# Reading a minibinder's interface with a Legionella DUF45 protein

The starting design is a 63-residue minibinder of four helices. It rests mainly its first and fourth helices, along with nearby loops, against a largely helical surface of its target, a DUF45 domain-containing protein from *Legionella pneumophila*. All structures and binding outcomes here are computed, not measured.

Target sequence: MIDDSKAKPQVKLVRGQLQIIASRNIEHRRQLLSDWYKQKAFEVFSKRLDQLLSTAPWIKECPSINLRAMRSRWGSCAVNGKITLNTHLIKAPIACIDYVILHELCHHFEHNHSDKFYRLLNQVSPNWKQVKQYLDKAANLYLMT

Starting binder: MTKEEFMVELASLVFPQDKEIVEKAFLNGGDIEAAYKALAEKYNEEFLKELFEFIKKLAEEQQ

Co-folded model of the target and the binder:
Amino acid sequence: MIDDSKAKPQVKLVRGQLQIIASRNIEHRRQLLSDWYKQKAFEVFSKRLDQLLSTAPWIKECPSINLRAMRSRWGSCAVNGKITLNTHLIKAPIACIDYVILHELCHHFEHNHSDKFYRLLNQVSPNWKQVKQYLDKAANLYLMT
Amino acid sequence: MTKEEFMVELASLVFPQDKEIVEKAFLNGGDIEAAYKALAEKYNEEFLKELFEFIKKLAEEQQ
């Protein structure tokens, strides 16, 4: 079946009209891909959390996770221990995903960004400063979908 | 738009920082396995495999 575009039957289109139809087709495919990887993000983050729990002995019970598309942060930890992760984090390298999860797991131990928090974070994620710098630099690229 | 151009546009949505690797996968003779190996050094490998299969399916369904 040959269907480069659902609207391809307009063989006598001017160049601008063909380009608009192609743009709508790619935009539809972008939306399908976006929906797909958001579903996959929960699976990926859940697996990473499970594997990272072995490095977080202060965690007694695997916390629940929630996904949200956010513009200003990669993750958060609620008072009840529930972790929210940004869906757009799926676009980042695995080291970035792990860093954000470990950061939020450290909040189960220490709510504030105290010396105690950073000592724990340094222990479980020793390269976190470099990873954070990478994420901060890349944030606009990842969040503009 | 060619199938290969479609695949580049789709993959670049997920890997905006590695567009050159994506372009090598889908243009210039299309070596998807080499792109997969290069990206697997940084990204979740299971996710990559499923992603490339899904992008290929999307491109084929529209061709």
């Amino acid at each position: 079946m040959i269907d480069d575009s659902k609207a391809k039957p307009q063989v006598k289109l001017v160049r601008g009209q063909l380009q608009i139809i192609a743009s709508r087709n790619i935009e539809h495919r972008r939306q399908l891909l976006s929906d797909w990887y958001k579903q996959k993000a929960f699976e990926v983050f859940s697996k990473r959390l499970d594997q990272l729990l072995s490095t977080a002995p202060w965690i007694k019970e695997c916390p629940s996770i929630n996904l949200r598309a956010m513009r200003s942060r990669w993750g958060s930890c609620a008072v009840n221990g529930k972790i929210t992760l940004n869906t757009h984090l799926i676009k980042a390298p695995i080291a970035c995903i792990d860093y954000v999860i470990l950061h939020e797991l450290c909040h189960h131990f220490e709510h504030n960004h105290s010396d105690k928090f950073y000592r724990l974070l340094n222990q479980v994620s020793p390269n976190w400063k470099q990873v954070k710098q990478y994420l901060d630099k890349a944030a606009n690229l990842y969040l503009m979908t | 738009m060619t199938k290969e151009e479609f695949m580049v546009e789709l993959a670049s949505l997920v890997f905006p920082q590695d567009k050159e690797i994506v372009e090598k996968a889908f243009l210039n003779g299309g070596d998807i396995e080499a792109a997969y190996k290069a990206l697997a050094e940084k990204y979740n490998e299971e996710f990559l495999k499923e992603l490339f299969e899904f992008i290929k399916k999307l491109a084929e369904e529209q061709q």

On the binder's first helix, E9 forms a salt bridge with target R30, and L10 lies against target R30 and L33. On its fourth, F47, L51 and F54 gather around target W36, while E50 pairs with target K40. Each mutant is compared with the template, the best design so far.

## 1. V22L

What does V22L do to the interaction with the target? It is predicted to tighten it greatly.

Neither valine nor leucine keeps a target contact at this helix 2 position, so contacts do not explain the gain. Leucine, which favors helices more than valine does, may steady the fold. V22L enters the template.

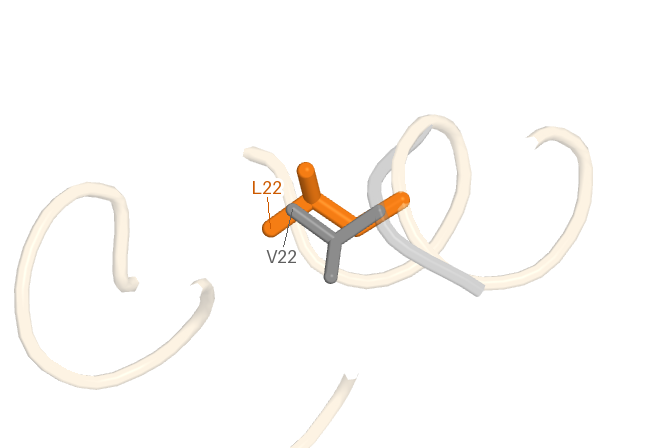
V22L, with the old side chain gray and the new one orange; target residues, blue in close-ups, are too distant to appear. Here and below, any dashes link polar atoms that lie close in one sampled model; only those that persist from model to model count as bonds in the text.

## 2. L10I/L13F/F47I

What happens to binding when the binder carries L10I/L13F/F47I? Predicted binding deteriorates sharply.

Binder L10 lies against target R29, R30 and L33, whereas I10 has no lasting partner. F13 trades target R30 for Y37. Binder F47 nestles among target W36, Y37, K40, V44 and I90, but I47 reaches only V44. The branched isoleucines may fit poorly, though no mutation is isolated. The template stays.

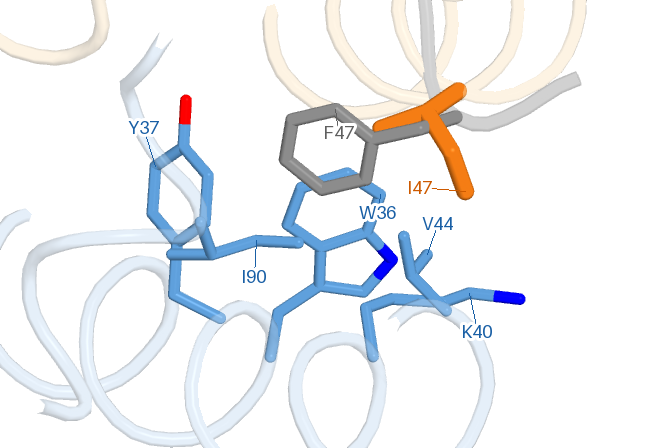
F47I with target W36, Y37, K40, V44 and I90.

## 3. F54M

How does F54M alter the way the binder recognises the target? Modelled recognition worsens.

Methionine keeps this helix 4 position's contacts with target L33 and W36 and adds I20. However, the pose shifts, and binder helix 1 loses contacts with target I26 and R30. A rigid ring may seat the binder better than a flexible chain. The template keeps F54.

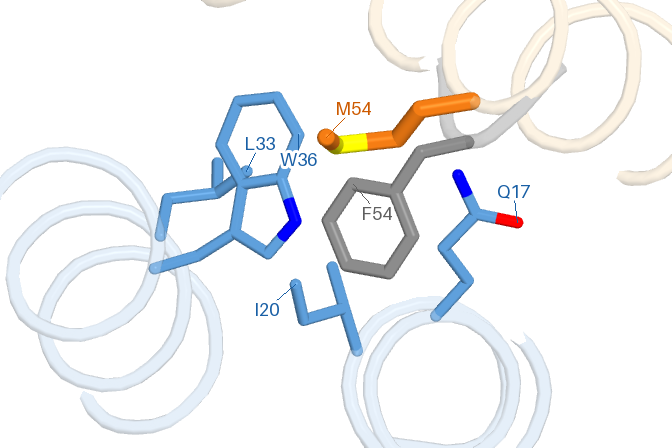
F54M with target Q17, I20, L33 and W36, the old binder overlaid on the new pose.

## 4. L13M/Q17E/E50L

Would L13M/Q17E/E50L make the binder better? Probably not; it looks far worse in the prediction.

In the template, L13 meets target R30 and L33, Q17 hydrogen-bonds to target Y134, and E50 pairs with target K40. The mutant cannot be placed reliably, so its contacts are unknown. Leucine cannot form E50's salt bridge, but any of the mutations could be responsible. None is kept.

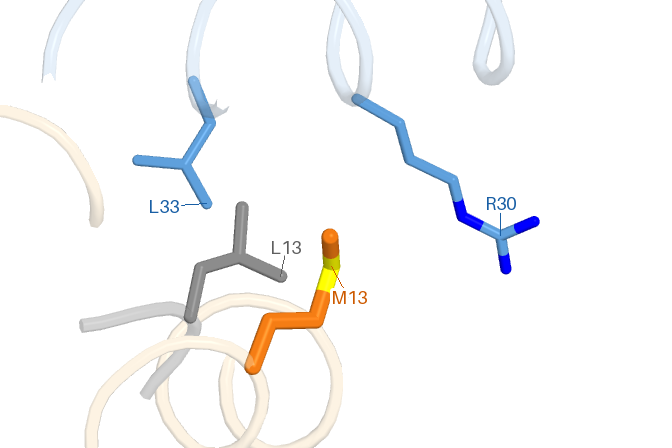
L13M with target R30 and L33.

## 5. F54L/I55K/L58Y

Would F54L/I55K/L58Y leave the binder holding the target any differently from the template? Yes, it is expected to bind much more weakly.

Along helix 4, L54 keeps target W36 but loses L33. K55 loses isoleucine's faint contact with target L33, and Y58 only grazes target R29, where leucine covers target L32 and L33. The pose also shifts. Together, the mutations probably uncover a hydrophobic patch. The template stands.

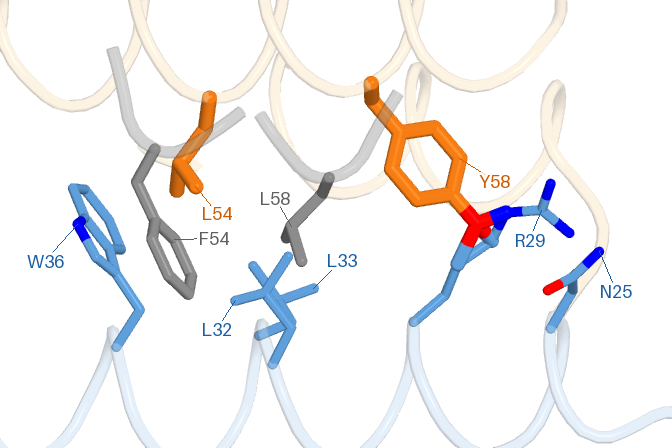
F54L and L58Y with target N25, R29, L32, L33 and W36.

## 6. E23K

Is E23K harmful or helpful to the complex? Very helpful, according to the prediction.

Neither side chain at this helix 2 position holds a target contact, yet the binder resettles. Its V14 leaves target Y37 and gains a backbone hydrogen bond to target K91, while its P16 moves from target L141 to M144 and T145. The charge reversal presumably acts indirectly. E23K joins V22L in the template.

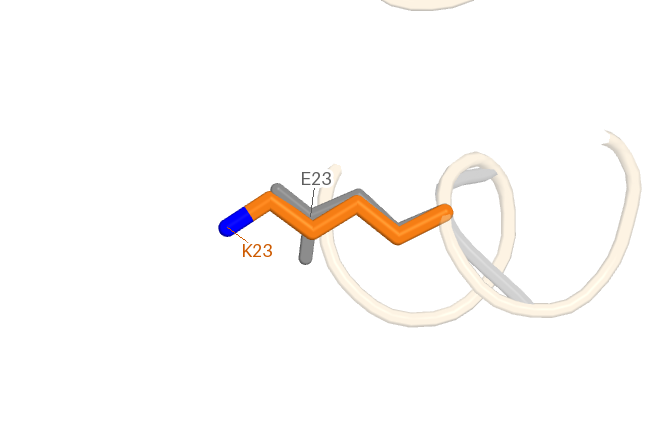
E23K, the old binder overlaid on the new pose, with no target residue near enough to draw.

## 7. L13A/L58D/Q62R

What does L13A/L58D/Q62R do to the interaction? It loosens it in the model.

Binder A13 loses leucine's contact with target R30. D58 gains a salt bridge with target R29 but gives up L32, and binder R62 brings a positive charge close to that same arginine. The pose shifts, and binder V14 loses its bond to target K91. Lost packing and repulsion may outweigh the new bridge. The template is unchanged.

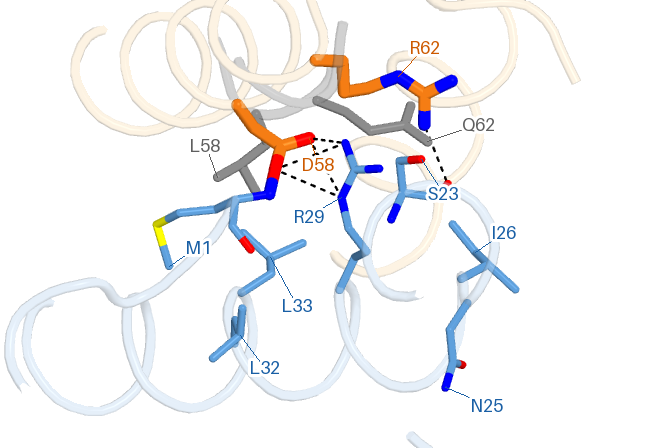
L58D and Q62R with target residues including N25, R29, L32 and L33.

## 8. F6I/E41D/E45P

What happens to binding with F6I/E41D/E45P? It probably improves, judging by the prediction.

In helix 1, I6 keeps target R29 but releases target I26, which binder E9 now touches. Binder L58 gains a backbone hydrogen bond to target R29. D41, in helix 3, newly brushes target Y134. P45 has no stable target contact, like the glutamate before it, though proline can suit the start of a helix. The credit cannot be divided, and all three enter the template.

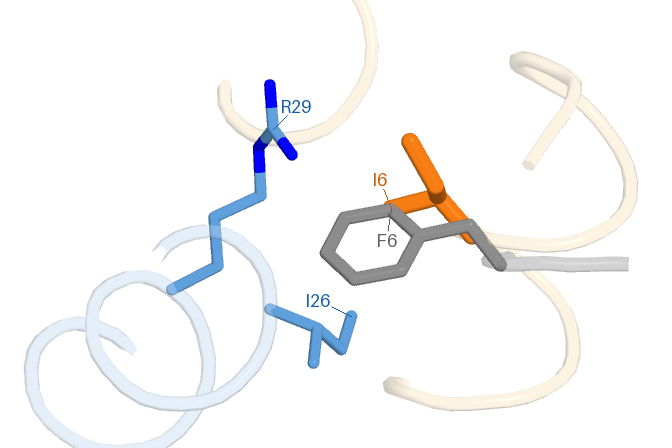
F6I with target I26 and R29.

## 9. E9K

How does E9K alter recognition of the target? Predicted recognition becomes far worse.

Binder E9 lies against target I26 and forms a salt bridge with target R30. With lysine, no dependable pose emerges. Turning attraction to that arginine into repulsion is the likely cause. The template keeps E9.

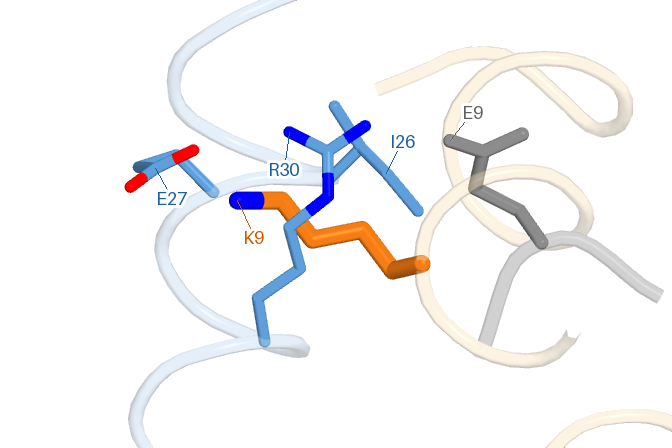
E9K laid onto the earlier pose, with target I26, E27 and R30.

## 10. Q17I/N44L/E50D

Would Q17I/N44L/E50D improve the binder? Probably not; the computed complex looks much worse.

Binder N44, in the loop before helix 4, hydrogen-bonds to the backbone of target K91 and A92. L44 instead rests against target V44 and I94. Binder I17 finds hydrophobic partners but loses glutamine's bond to target N140, while D50 preserves the bridge to target K40. Extra packing may not repay the lost hydrogen bonds. The template stays.

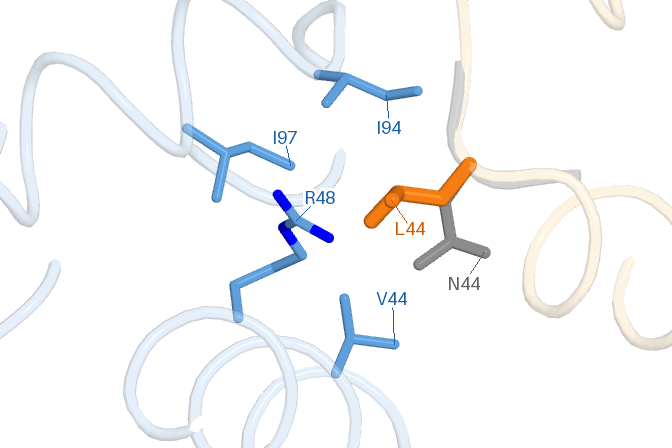
N44L with target V44, R48, I94 and I97, the old binder overlaid on the new pose.

## 11. L58Q

Would the L58Q mutant bind any differently from the template? No, predicted binding is essentially the same.

Glutamine gives up leucine's contacts with target L32 and L33 but lies along target R29 and hydrogen-bonds to it. Binder L13 and V14 now reach target L33, and binder F54 reaches target L32, which may compensate. The template retains L58.

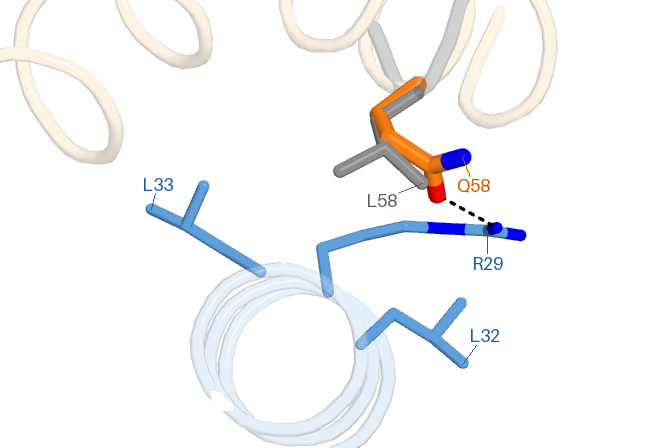
L58Q with target R29, L32 and L33.

## 12. V14S/P16A/N44D

Is V14S/P16A/N44D harmful or helpful to the complex? It is predicted to be very harmful.

The binder adopts a different pose. S14 only skims target K91, without valine's backbone hydrogen bond, and A16 loses proline's contact with target T145. Binder D44 leaves target K91 and A92 for V44, I94 and a salt bridge with K47. The smaller side chains may loosen the end of helix 1, but their effect is not isolated. Nothing carries forward.

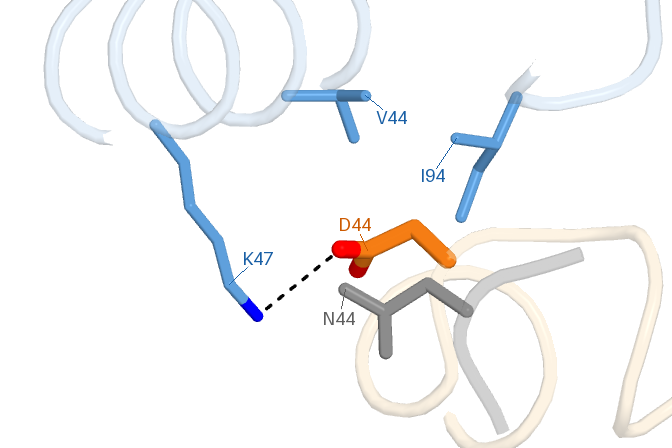
N44D with target V44, K47 and I94, the old binder overlaid on the new pose.

## 13. Q17H

What does Q17H do to the interaction? Nothing notable; the modelled interaction holds.

Histidine keeps this loop against target L141 and M144 but lacks glutamine's hydrogen bond to the backbone of target N140. That bond therefore seems dispensable. The template keeps Q17.

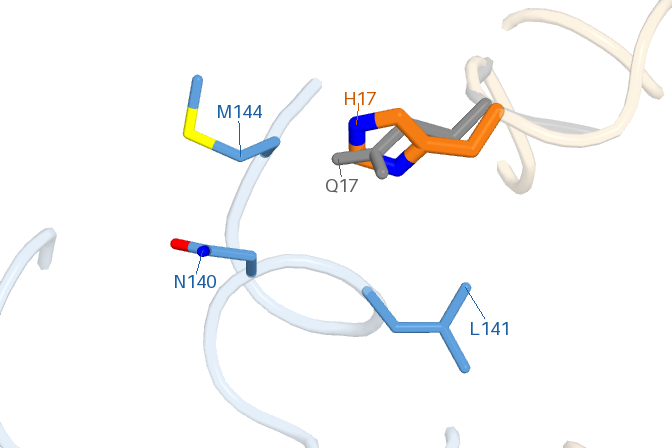
Q17H with target N140, L141 and M144.

## 14. N44S

What happens to binding when the binder carries N44S? It is expected to deteriorate.

Serine touches target I94 and loses the hydrogen bonds to target K91 and A92. Binder V14 also loses its bond to target K91. Polarity alone seems insufficient: asparagine's longer amide may hold the loop where its backbone can pair with the target's. N44 stays in the template.

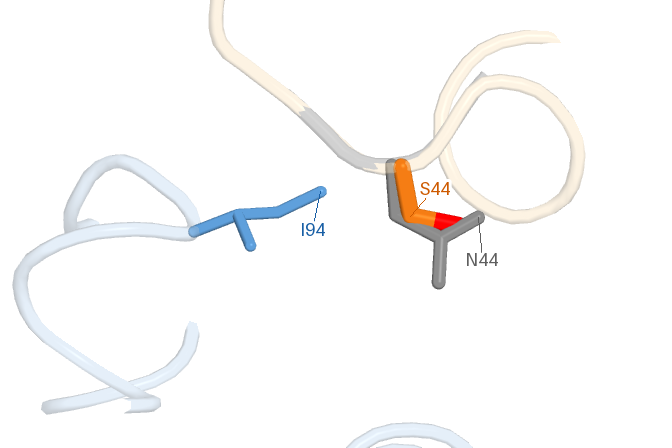
N44S with target I94, the old binder overlaid on the new pose.

## 15. F47Y

How does F47Y alter recognition of the target? Recognition worsens greatly in the prediction.

Tyrosine keeps target W36, K40 and I90 and adds V44, but loses Y37 and K91. Binder P16, Q17 and K42 lose contacts too. The added hydroxyl may be hard to accommodate in a snug, largely nonpolar site. The template keeps F47.

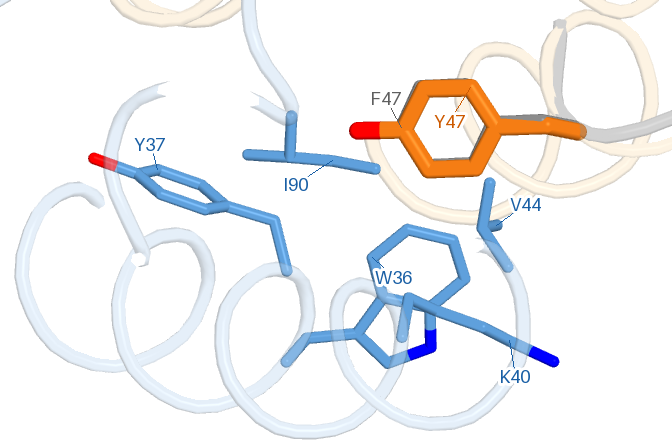
F47Y with target W36, Y37, K40, V44 and I90, the old binder overlaid on the new pose.

## 16. N44D

Would N44D alone make the binder better? Probably not; its predicted binding looks worse.

Aspartate forms a salt bridge with target K47, but the bonds to target K91 and A92 disappear and the pose shifts. Although similar to asparagine in size, it lacks the amide that can donate a hydrogen bond to a backbone carbonyl. A need for that amide would also fit the serine and leucine results. The mutation is not kept.

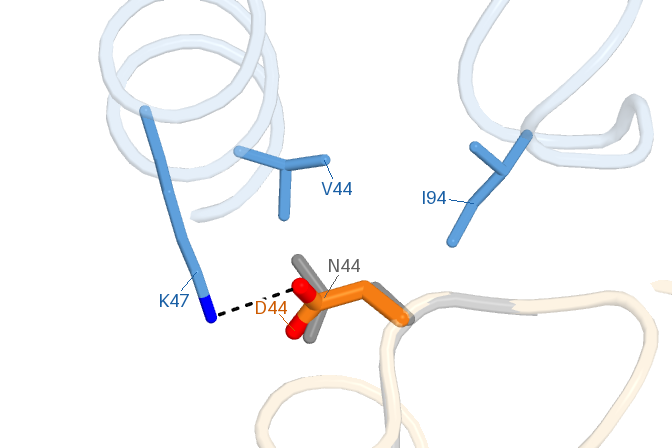
N44D with target V44, K47 and I94, the old binder overlaid on the new pose.

## What this target wants from a binder

The best design is mutant 8, carrying F6I/V22L/E23K/E41D/E45P. It is predicted to be far better than the start, with a confidently modelled interface.

Final binder: MTKEEIMVELASLVFPQDKEILKKAFLNGGDIEAAYKALADKYNPEFLKELFEFIKKLAEEQQ

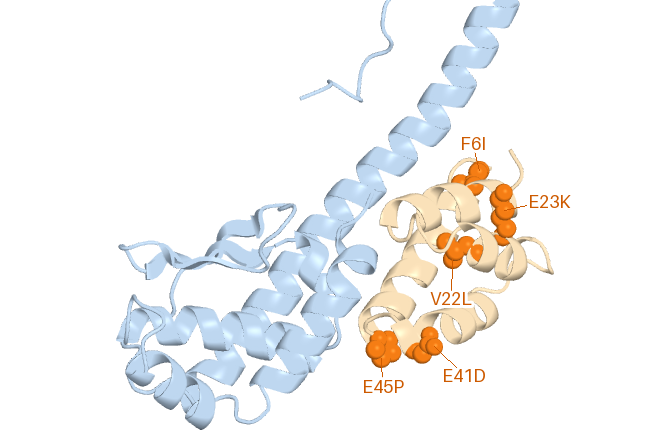
The final complex, with the target pale blue, the binder pale orange and side chains that differ from the start as orange spheres.

The predictions favor a hydrophobic face over target L33 and W36, built from binder L10, F47, L51 and F54, with phenylalanine preferred over the alternatives tried at 47 and 54. Acidic side chains at binder positions 9 and 50 flank it, pairing with target R30 and K40. Asparagine at binder position 44 ties its loop to the backbone of target K91 and A92. Away from the interface, the predictions strongly favor binder L22 and K23, for reasons direct contacts do not reveal.

The modelled binder tolerates histidine at 17 and glutamine at 58. The predictions argue against lysine at 9, tyrosine at 47, methionine at 54 and replacing the amide at 44, even when the replacement gains a salt bridge.